Designing a Minibinder Against the Methyltransferase TsaA

A tryptophan sits on a strand in our binding site, among phenylalanines, prolines and arginine-bearing loops. It belongs to TsaA, the tRNA-Thr(GGU) m(6)t(6)A37 methyltransferase from the Terrabacteria group.

Here is the target sequence: MQATYILKPIAHIHSDFPDKFGIPRQSGLIDSLKAEIIFEPEYRNPDAFRGLETYSHIWLIWGFSESIRSDWSPTVRPPRLGGNTRMGVFATRSPFRPNPIGLSSVRLETVKTHSEHGPVLYISGADLMDGTPIFDIKPYLSYVDSHPEASEGFAGSLKSYKP

And here is our starting binder, a helical protein of 79 residues: MEELRQLLEYLIFIYNSQDMMRFYNMKEFIKRILEKYGVSLEYMDAVVKADAENFYEALEKLIEEVRKFIEEKEKEENQ

Folding the sequences together gives this model.
Amino acid sequence: MQATYILKPIAHIHSDFPDKFGIPRQSGLIDSLKAEIIFEPEYRNPDAFRGLETYSHIWLIWGFSESIRSDWSPTVRPPRLGGNTRMGVFATRSPFRPNPIGLSSVRLETVKTHSEHGPVLYISGADLMDGTPIFDIKPYLSYVDSHPEASEGFAGSLKSYKP
Amino acid sequence: MEELRQLLEYLIFIYNSQDMMRFYNMKEFIKRILEKYGVSLEYMDAVVKADAENFYEALEKLIEEVRKFIEEKEKEENQ
Repeated sequence: MQATYILKPIAHIHSDFPDKFGIPRQSGLIDSLKAEIIFEPEYRNPDAFRGLETYSHIWLIWGFSESIRSDWSPTVRPPRLGGNTRMGVFATRSPFRPNPIGLSSVRLETVKTHSEHGPVLYISGADLMDGTPIFDIKPYLSYVDSHPEASEGFAGSLKSYKP
Repeated sequence: MEELRQLLEYLIFIYNSQDMMRFYNMKEFIKRILEKYGVSLEYMDAVVKADAENFYEALEKLIEEVRKFIEEKEKEENQ
């Protein structure tokens, strides 16, 4: 028996990307980017949001509005390792993977449960385009999710690189 | 010019974090800023078309092109 899982968006990102282009007021910081998470009608029960406002950060599980490709690639050529060095796709953040699902932690600024269009989450630090589908949301728990001592494999070699 | 400098920093952030998914999610925003300032889209198009083998090489070239463009424009503005 084949099992197929269907992920339905529970919300979408509403942001000014790409239509709004203003004069930048802060230099160099993507962290200041603001966005809203607007929930689909069937997921607007306020009870689902009870207590969410007590968290400063949340995880977003997201997808692409448009298909990236039909194929996936088992390997990725990483930056600056030279030669024919390749990393397995699961050791990378390539979208050319079987299920191109995104994972982002963002700051939760405000939870509004009484908006005209139901609950709205105001977030910052979210470099996500308008219309990006959100599949799930979970609280970020620094005492569980933070691993400041972790080794970062080949990715860590570029942490401070300035090209 | 500040917007283009912020774009340069963002492209470097993508490169350093090795998060291709950010690039492909944000590609239309990136392209619009490049078009607004008159940066050639040749290098941007190469990144968009890149596969898992060529992405970072193409992104490096785009970063360098944006940096050169900014440097050239700043020289012109300081005359």

Every structure is predicted, and every shift in binding is a computational model's judgment rather than a measurement. Changes are always in the binder, and the residues they touch are always the target's.

We begin with M21E and I33V in helix 2. M21 nestles among the target's W62, F64, S94, P95, P100 and I101, while I33 rests on F21. Computed binding goes down sharply, and the binder cannot be placed reliably. Burying a charge in that greasy pocket is the likely problem, though the smaller valine may contribute.

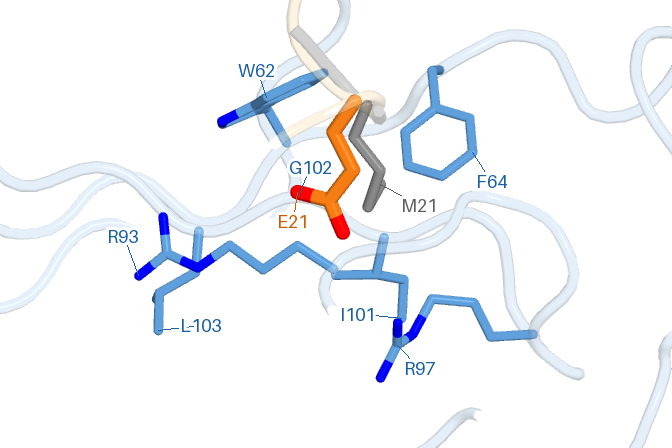
M21E near target W62, F64 and I101, with the old side chain gray, the new one orange and target residues blue. Each close-up shows one of several predicted models, with close polar atoms joined by dashes; some don't hold up in repeat predictions, and the text doesn't count them.

Next come Y56D and E60K in helix 4, where Y56 lies against target P78 and P79, and E60 forms a salt bridge with R80. The pair is predicted to impair binding severely. No dependable complex emerges, but plausibly aspartate cannot cover the prolines and lysine repels the arginine.

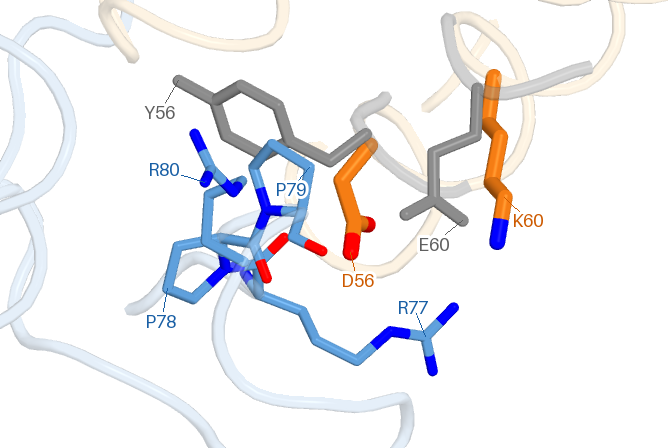
Y56D and E60K beside target P78, P79 and R80.

Now take D19P and E60Q. The binder's loop residue D19 pairs with target R93, as E60 does with R80. This variant is far inferior by the score, and its position is uncertain. Neutralizing both acids probably leaves those arginines without partners.

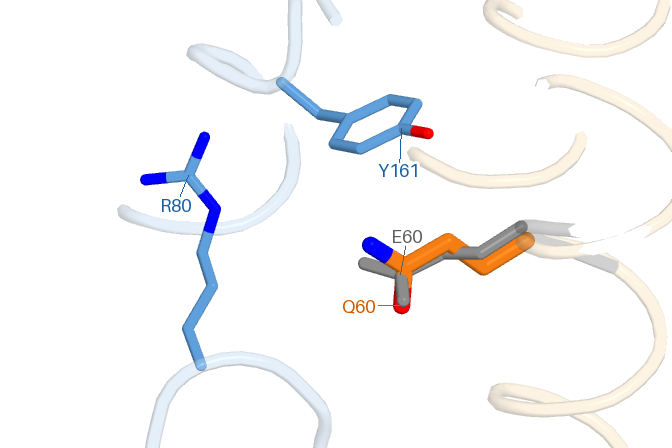
E60Q with target R80 and Y161.

E2D and D19H alter a helix 1 residue that grazes target P24, along with the partner of R93. Computed binding goes down. We have no trustworthy structure, but a mostly neutral histidine would be a poor substitute in a salt bridge.

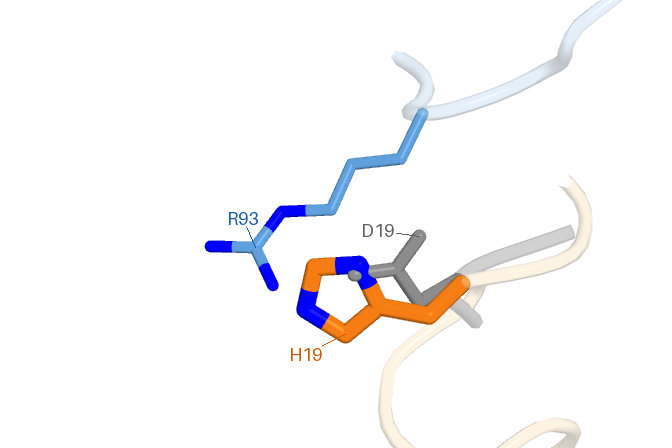
D19H next to target R93.

E3Q, at a helix 1 position touching target F21, comes with M21E in the W62 pocket. By the score, the result is greatly inferior, again without a reliable placement. Two variants sharing M21E now fare alike, which suggests that the pocket needs a nonpolar occupant.

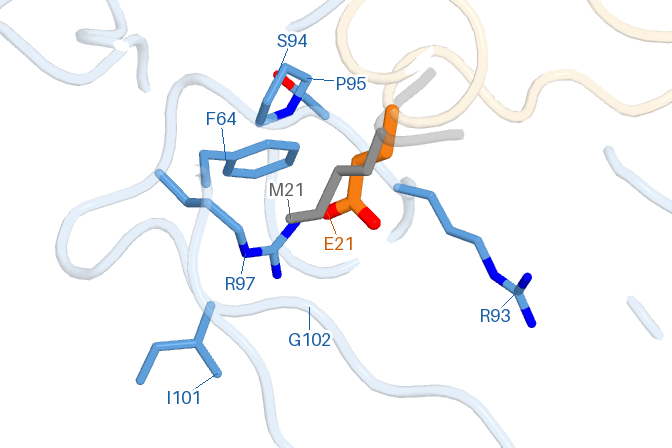
M21E among target F64, P95 and I101.

Still on the starting design, we try Q18G and R67K. Q18, in a loop, touches target P79, F154, A155 and L158 and hydrogen-bonds to the A155 backbone; R67, in helix 4, bonds to the P163 backbone. Together they are predicted to improve binding, giving a new running best. G18 only brushes R93 and L158, while K67 keeps the bond and also lies against P163. The binder's F55 gains contact with V76 and S94. Glycine may let the loop settle, but we cannot divide the credit.

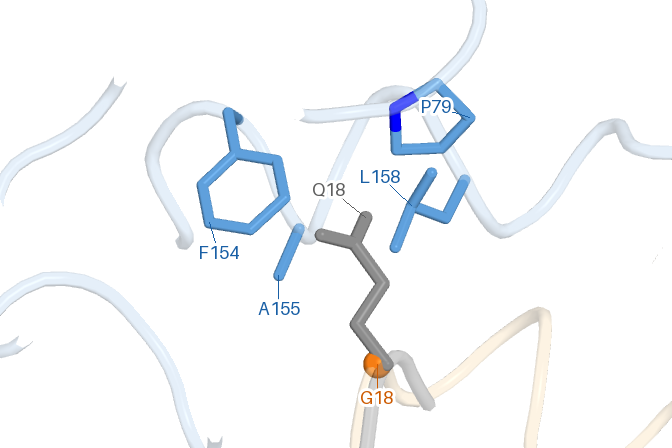
Q18G near target P79, F154, A155 and L158.

Consider N25Q and F55V. N25, in helix 2, touches target W62, F64 and L128 and hydrogen-bonds to T132 and the M129 backbone. F55, in helix 4, covers V76, S94 and F96. Computed binding drops steeply. Glutamine keeps the T132 bond but loses the one to M129, and valine reaches only F96. One side chain seems too long and the other too short.

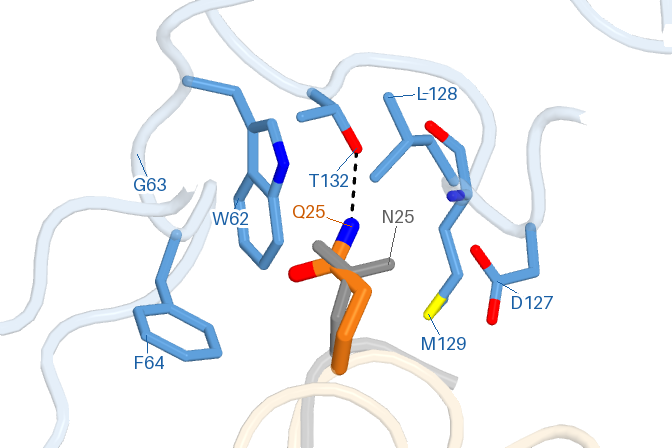
N25Q with target W62, M129 and T132.

N25I and M26V change that same asparagine and its neighbor, which lies across target F17, D127, L128 and M129. The variant is much inferior by the score, with no convincing bound arrangement. Isoleucine's side chain cannot hydrogen-bond, and adjacent beta-branched residues may also strain the helix.

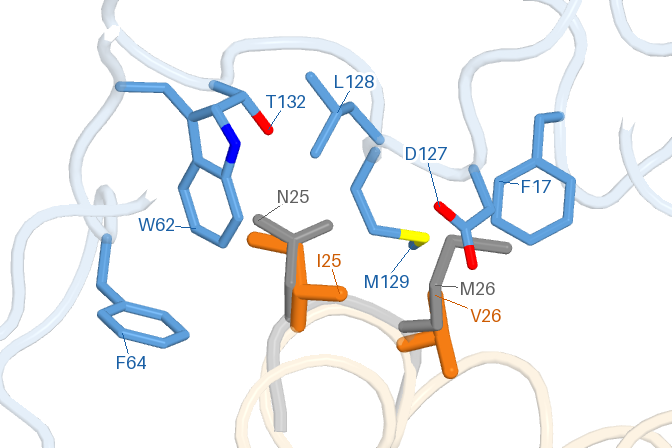
N25I and M26V facing target F17, W62, M129 and T132.

With S17G and E53S, we alter a serine ending helix 1, which skims target A155 and L158, and a loop glutamate paired with R86. These changes are predicted to impair binding greatly. G17 just brushes R93, and S53 hardly reaches R77 or R86. The lost salt bridge may be responsible, as may a looser helix end.

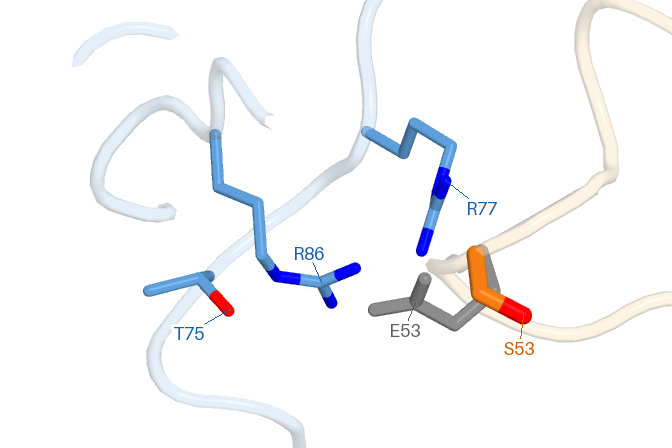
E53S near target R77 and R86.

Q6Y and Y10L both lie in helix 1. Q6 touches target F21 and L29; Y10 touches L29 and I30 and hydrogen-bonds to D127. Computed binding falls a long way, and the complex is unresolved. Leucine lacks the hydroxyl for that bond, and a ring at position 6 might crowd the target's loop.

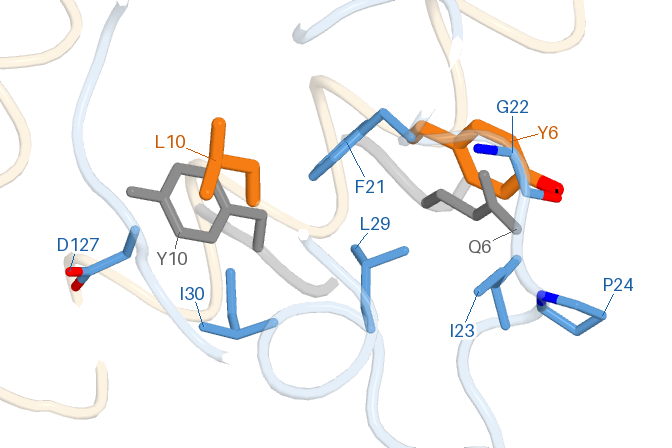
Q6Y and Y10L alongside target F21, L29, I30 and D127.

Then we have F29M and K49E. F29, in helix 2, meets target F17, F21 and M129, while the backbone of K49, in helix 3, bonds to R69. This variant is superior by the score, and both changes carry forward. M29 lies against F17, P18 and F21, E49 shows no consistent contact in this comparison, and the binder's E9 gains a salt bridge with R25. Flexible methionine may fit between the rings more easily, though its effect is not isolated.

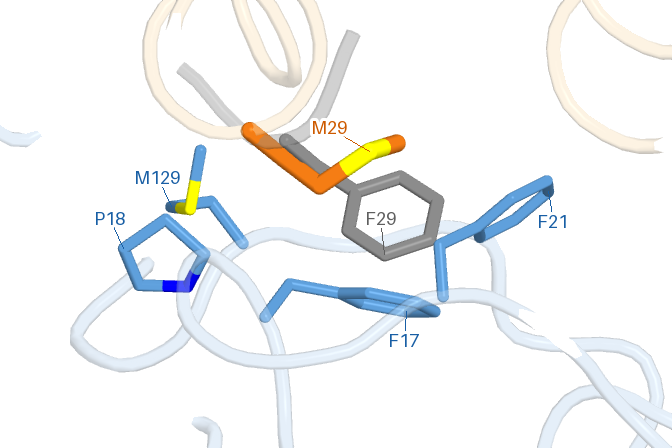
F29M among target F17, P18, F21 and M129.

Back in helix 1 are E3Q and Y15M. E3 touches target F21 and bonds to its backbone; Y15 rests on P79 and Y161. Computed binding goes up, and this becomes the running best. Q3 bonds to the backbones of both P18 and F21, M15 keeps only Y161, and the binder's N16 gains bonds to the L158 and Y161 backbones. An amide can donate hydrogen bonds where glutamate cannot, so perhaps M21E masked a benefit earlier. Alternatively, M15 may let N16 settle.

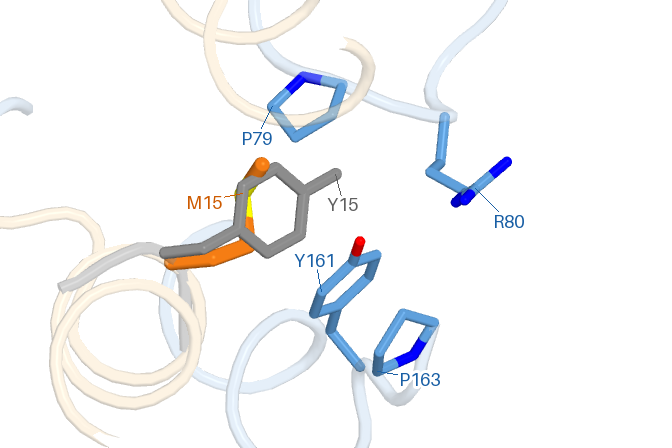
Y15M beside target P79 and Y161.

What about Y10L with N16D? Y10 now touches target F21 and I30 and bonds to D127; N16 makes those backbone bonds and touches K159. The pair is predicted to impair binding heavily. L10 meets I23 instead, D16 turns to R80 and S160, and the binder's Q3 loses its bonds. A new salt bridge with R80 apparently cannot repay these losses.

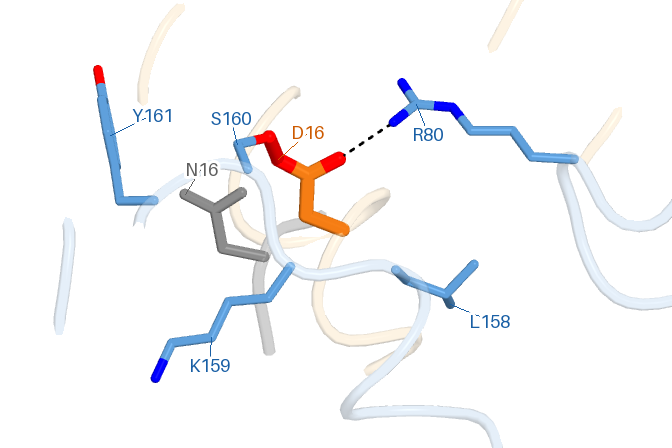
N16D with target R80, L158, S160 and Y161.

N25M and E60A replace the asparagine bonded to target M129 and T132, and the glutamate touching R80 and Y161. The score ranks this variant far inferior. Methionine touches W62, F64, L128, M129 and T132 without hydrogen bonds, and alanine merely grazes Y161. Broader packing seems a poor trade for the polar contacts.

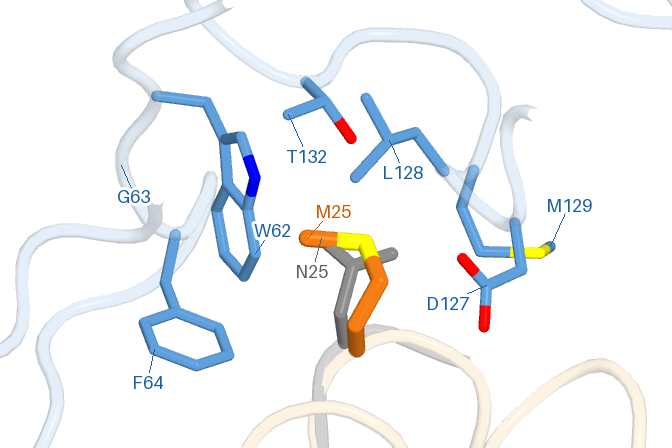
N25M near target W62, F64, M129 and T132.

We turn to M20I and A52R. M20, in helix 2, lightly touches target R93 and P95; A52, in a loop, sits on V76 and shares a backbone bond with R77. Computed binding goes down markedly. Yet I20 gains S94, P95 and a backbone bond with R93, while R52 adds S73 and F96. The binder's F55, however, loses V76, S94 and F96, so the new side chains may be displacing it.

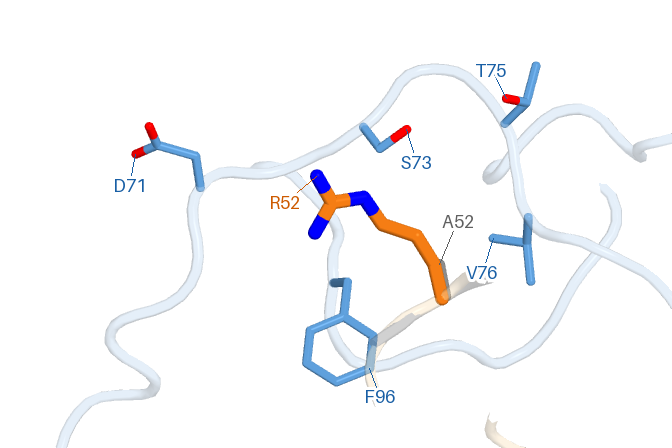
A52R beside target S73, V76 and F96.

D19Y and V48Y put tyrosines in place of the acid paired with target R93 and a helix 3 valine with no lasting contact. They are predicted to impair binding substantially. Y19 still touches R93 and bonds to the L103 backbone, while Y48 finds no stable partner. As with proline and histidine at position 19, the missing negative charge is a likely cause.

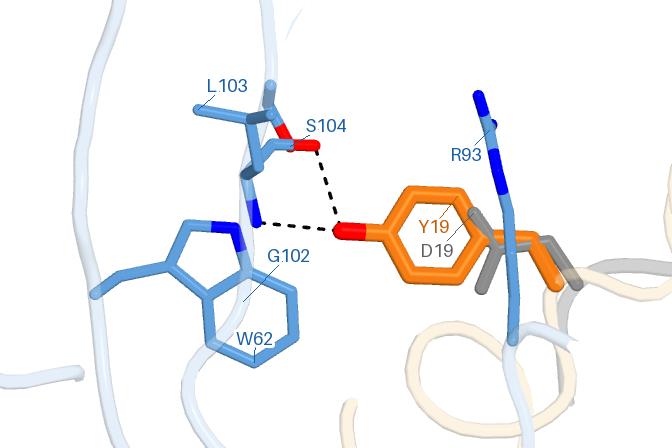
D19Y with target R93 and L103.

Q3L and N16Y replace the amides bonded to the target backbone at P18 and F21, and at L158 and Y161. This variant is far inferior by the score. L3 retains only packing against F21; Y16 touches K159 and keeps the Y161 bond but loses the L158 bond. Those stretches of backbone appear to prefer amide partners.

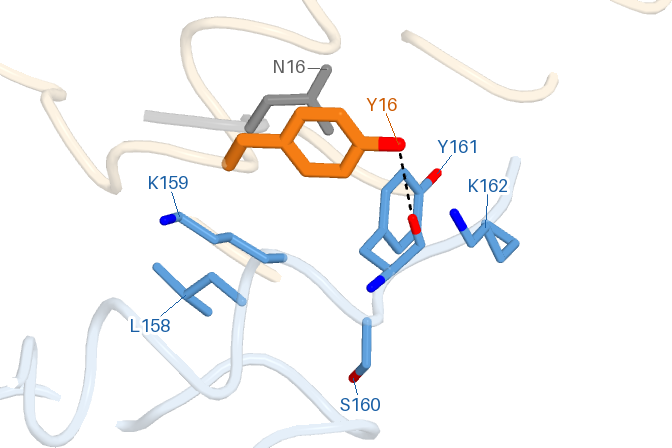
N16Y near target L158, K159 and Y161.

The overall best therefore carries E3Q, Y15M, Q18G, F29M, K49E and R67K. Its computed binding is far above that of the start, and its interface is predicted with confidence.

Its sequence is: MEQLRQLLEYLIFIMNSGDMMRFYNMKEMIKRILEKYGVSLEYMDAVVEADAENFYEALEKLIEEVKKFIEEKEKEENQ

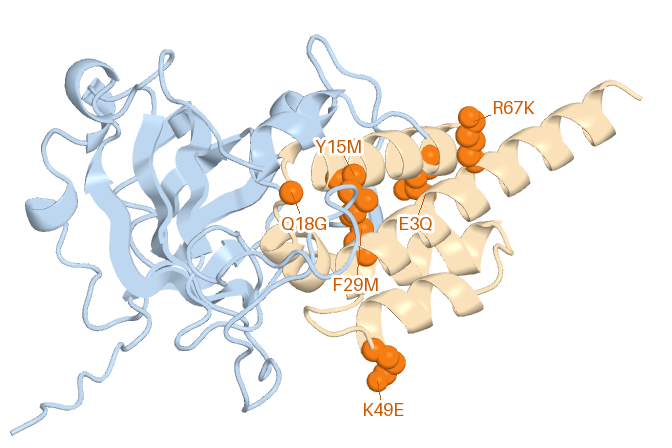
The whole final complex, with the target pale blue, the binder pale orange and side chains that differ from the start as orange spheres.

So what does this target want? Since the changes come in pairs, each preference is an inference. At the center, the predictions favor a nonpolar methionine at binder position 21 for the target's W62 pocket, and a short amide, N25, bonding to M129 and T132. Around them, they favor binder M26 and M29 against target F17, and the rings of F55 and Y56 over V76, F96, P78 and P79.

Toward the edges, they favor acids at binder positions 19, 53 and 60 facing target R93, R86 and R80, a tyrosine at 10 for D127, and amides at 3 and 16 for exposed backbone. They disfavor burying a charge in the pocket, removing the arginines' acidic partners, crowding the binder's F55, and exchanging well-placed hydrogen bonds for bulk.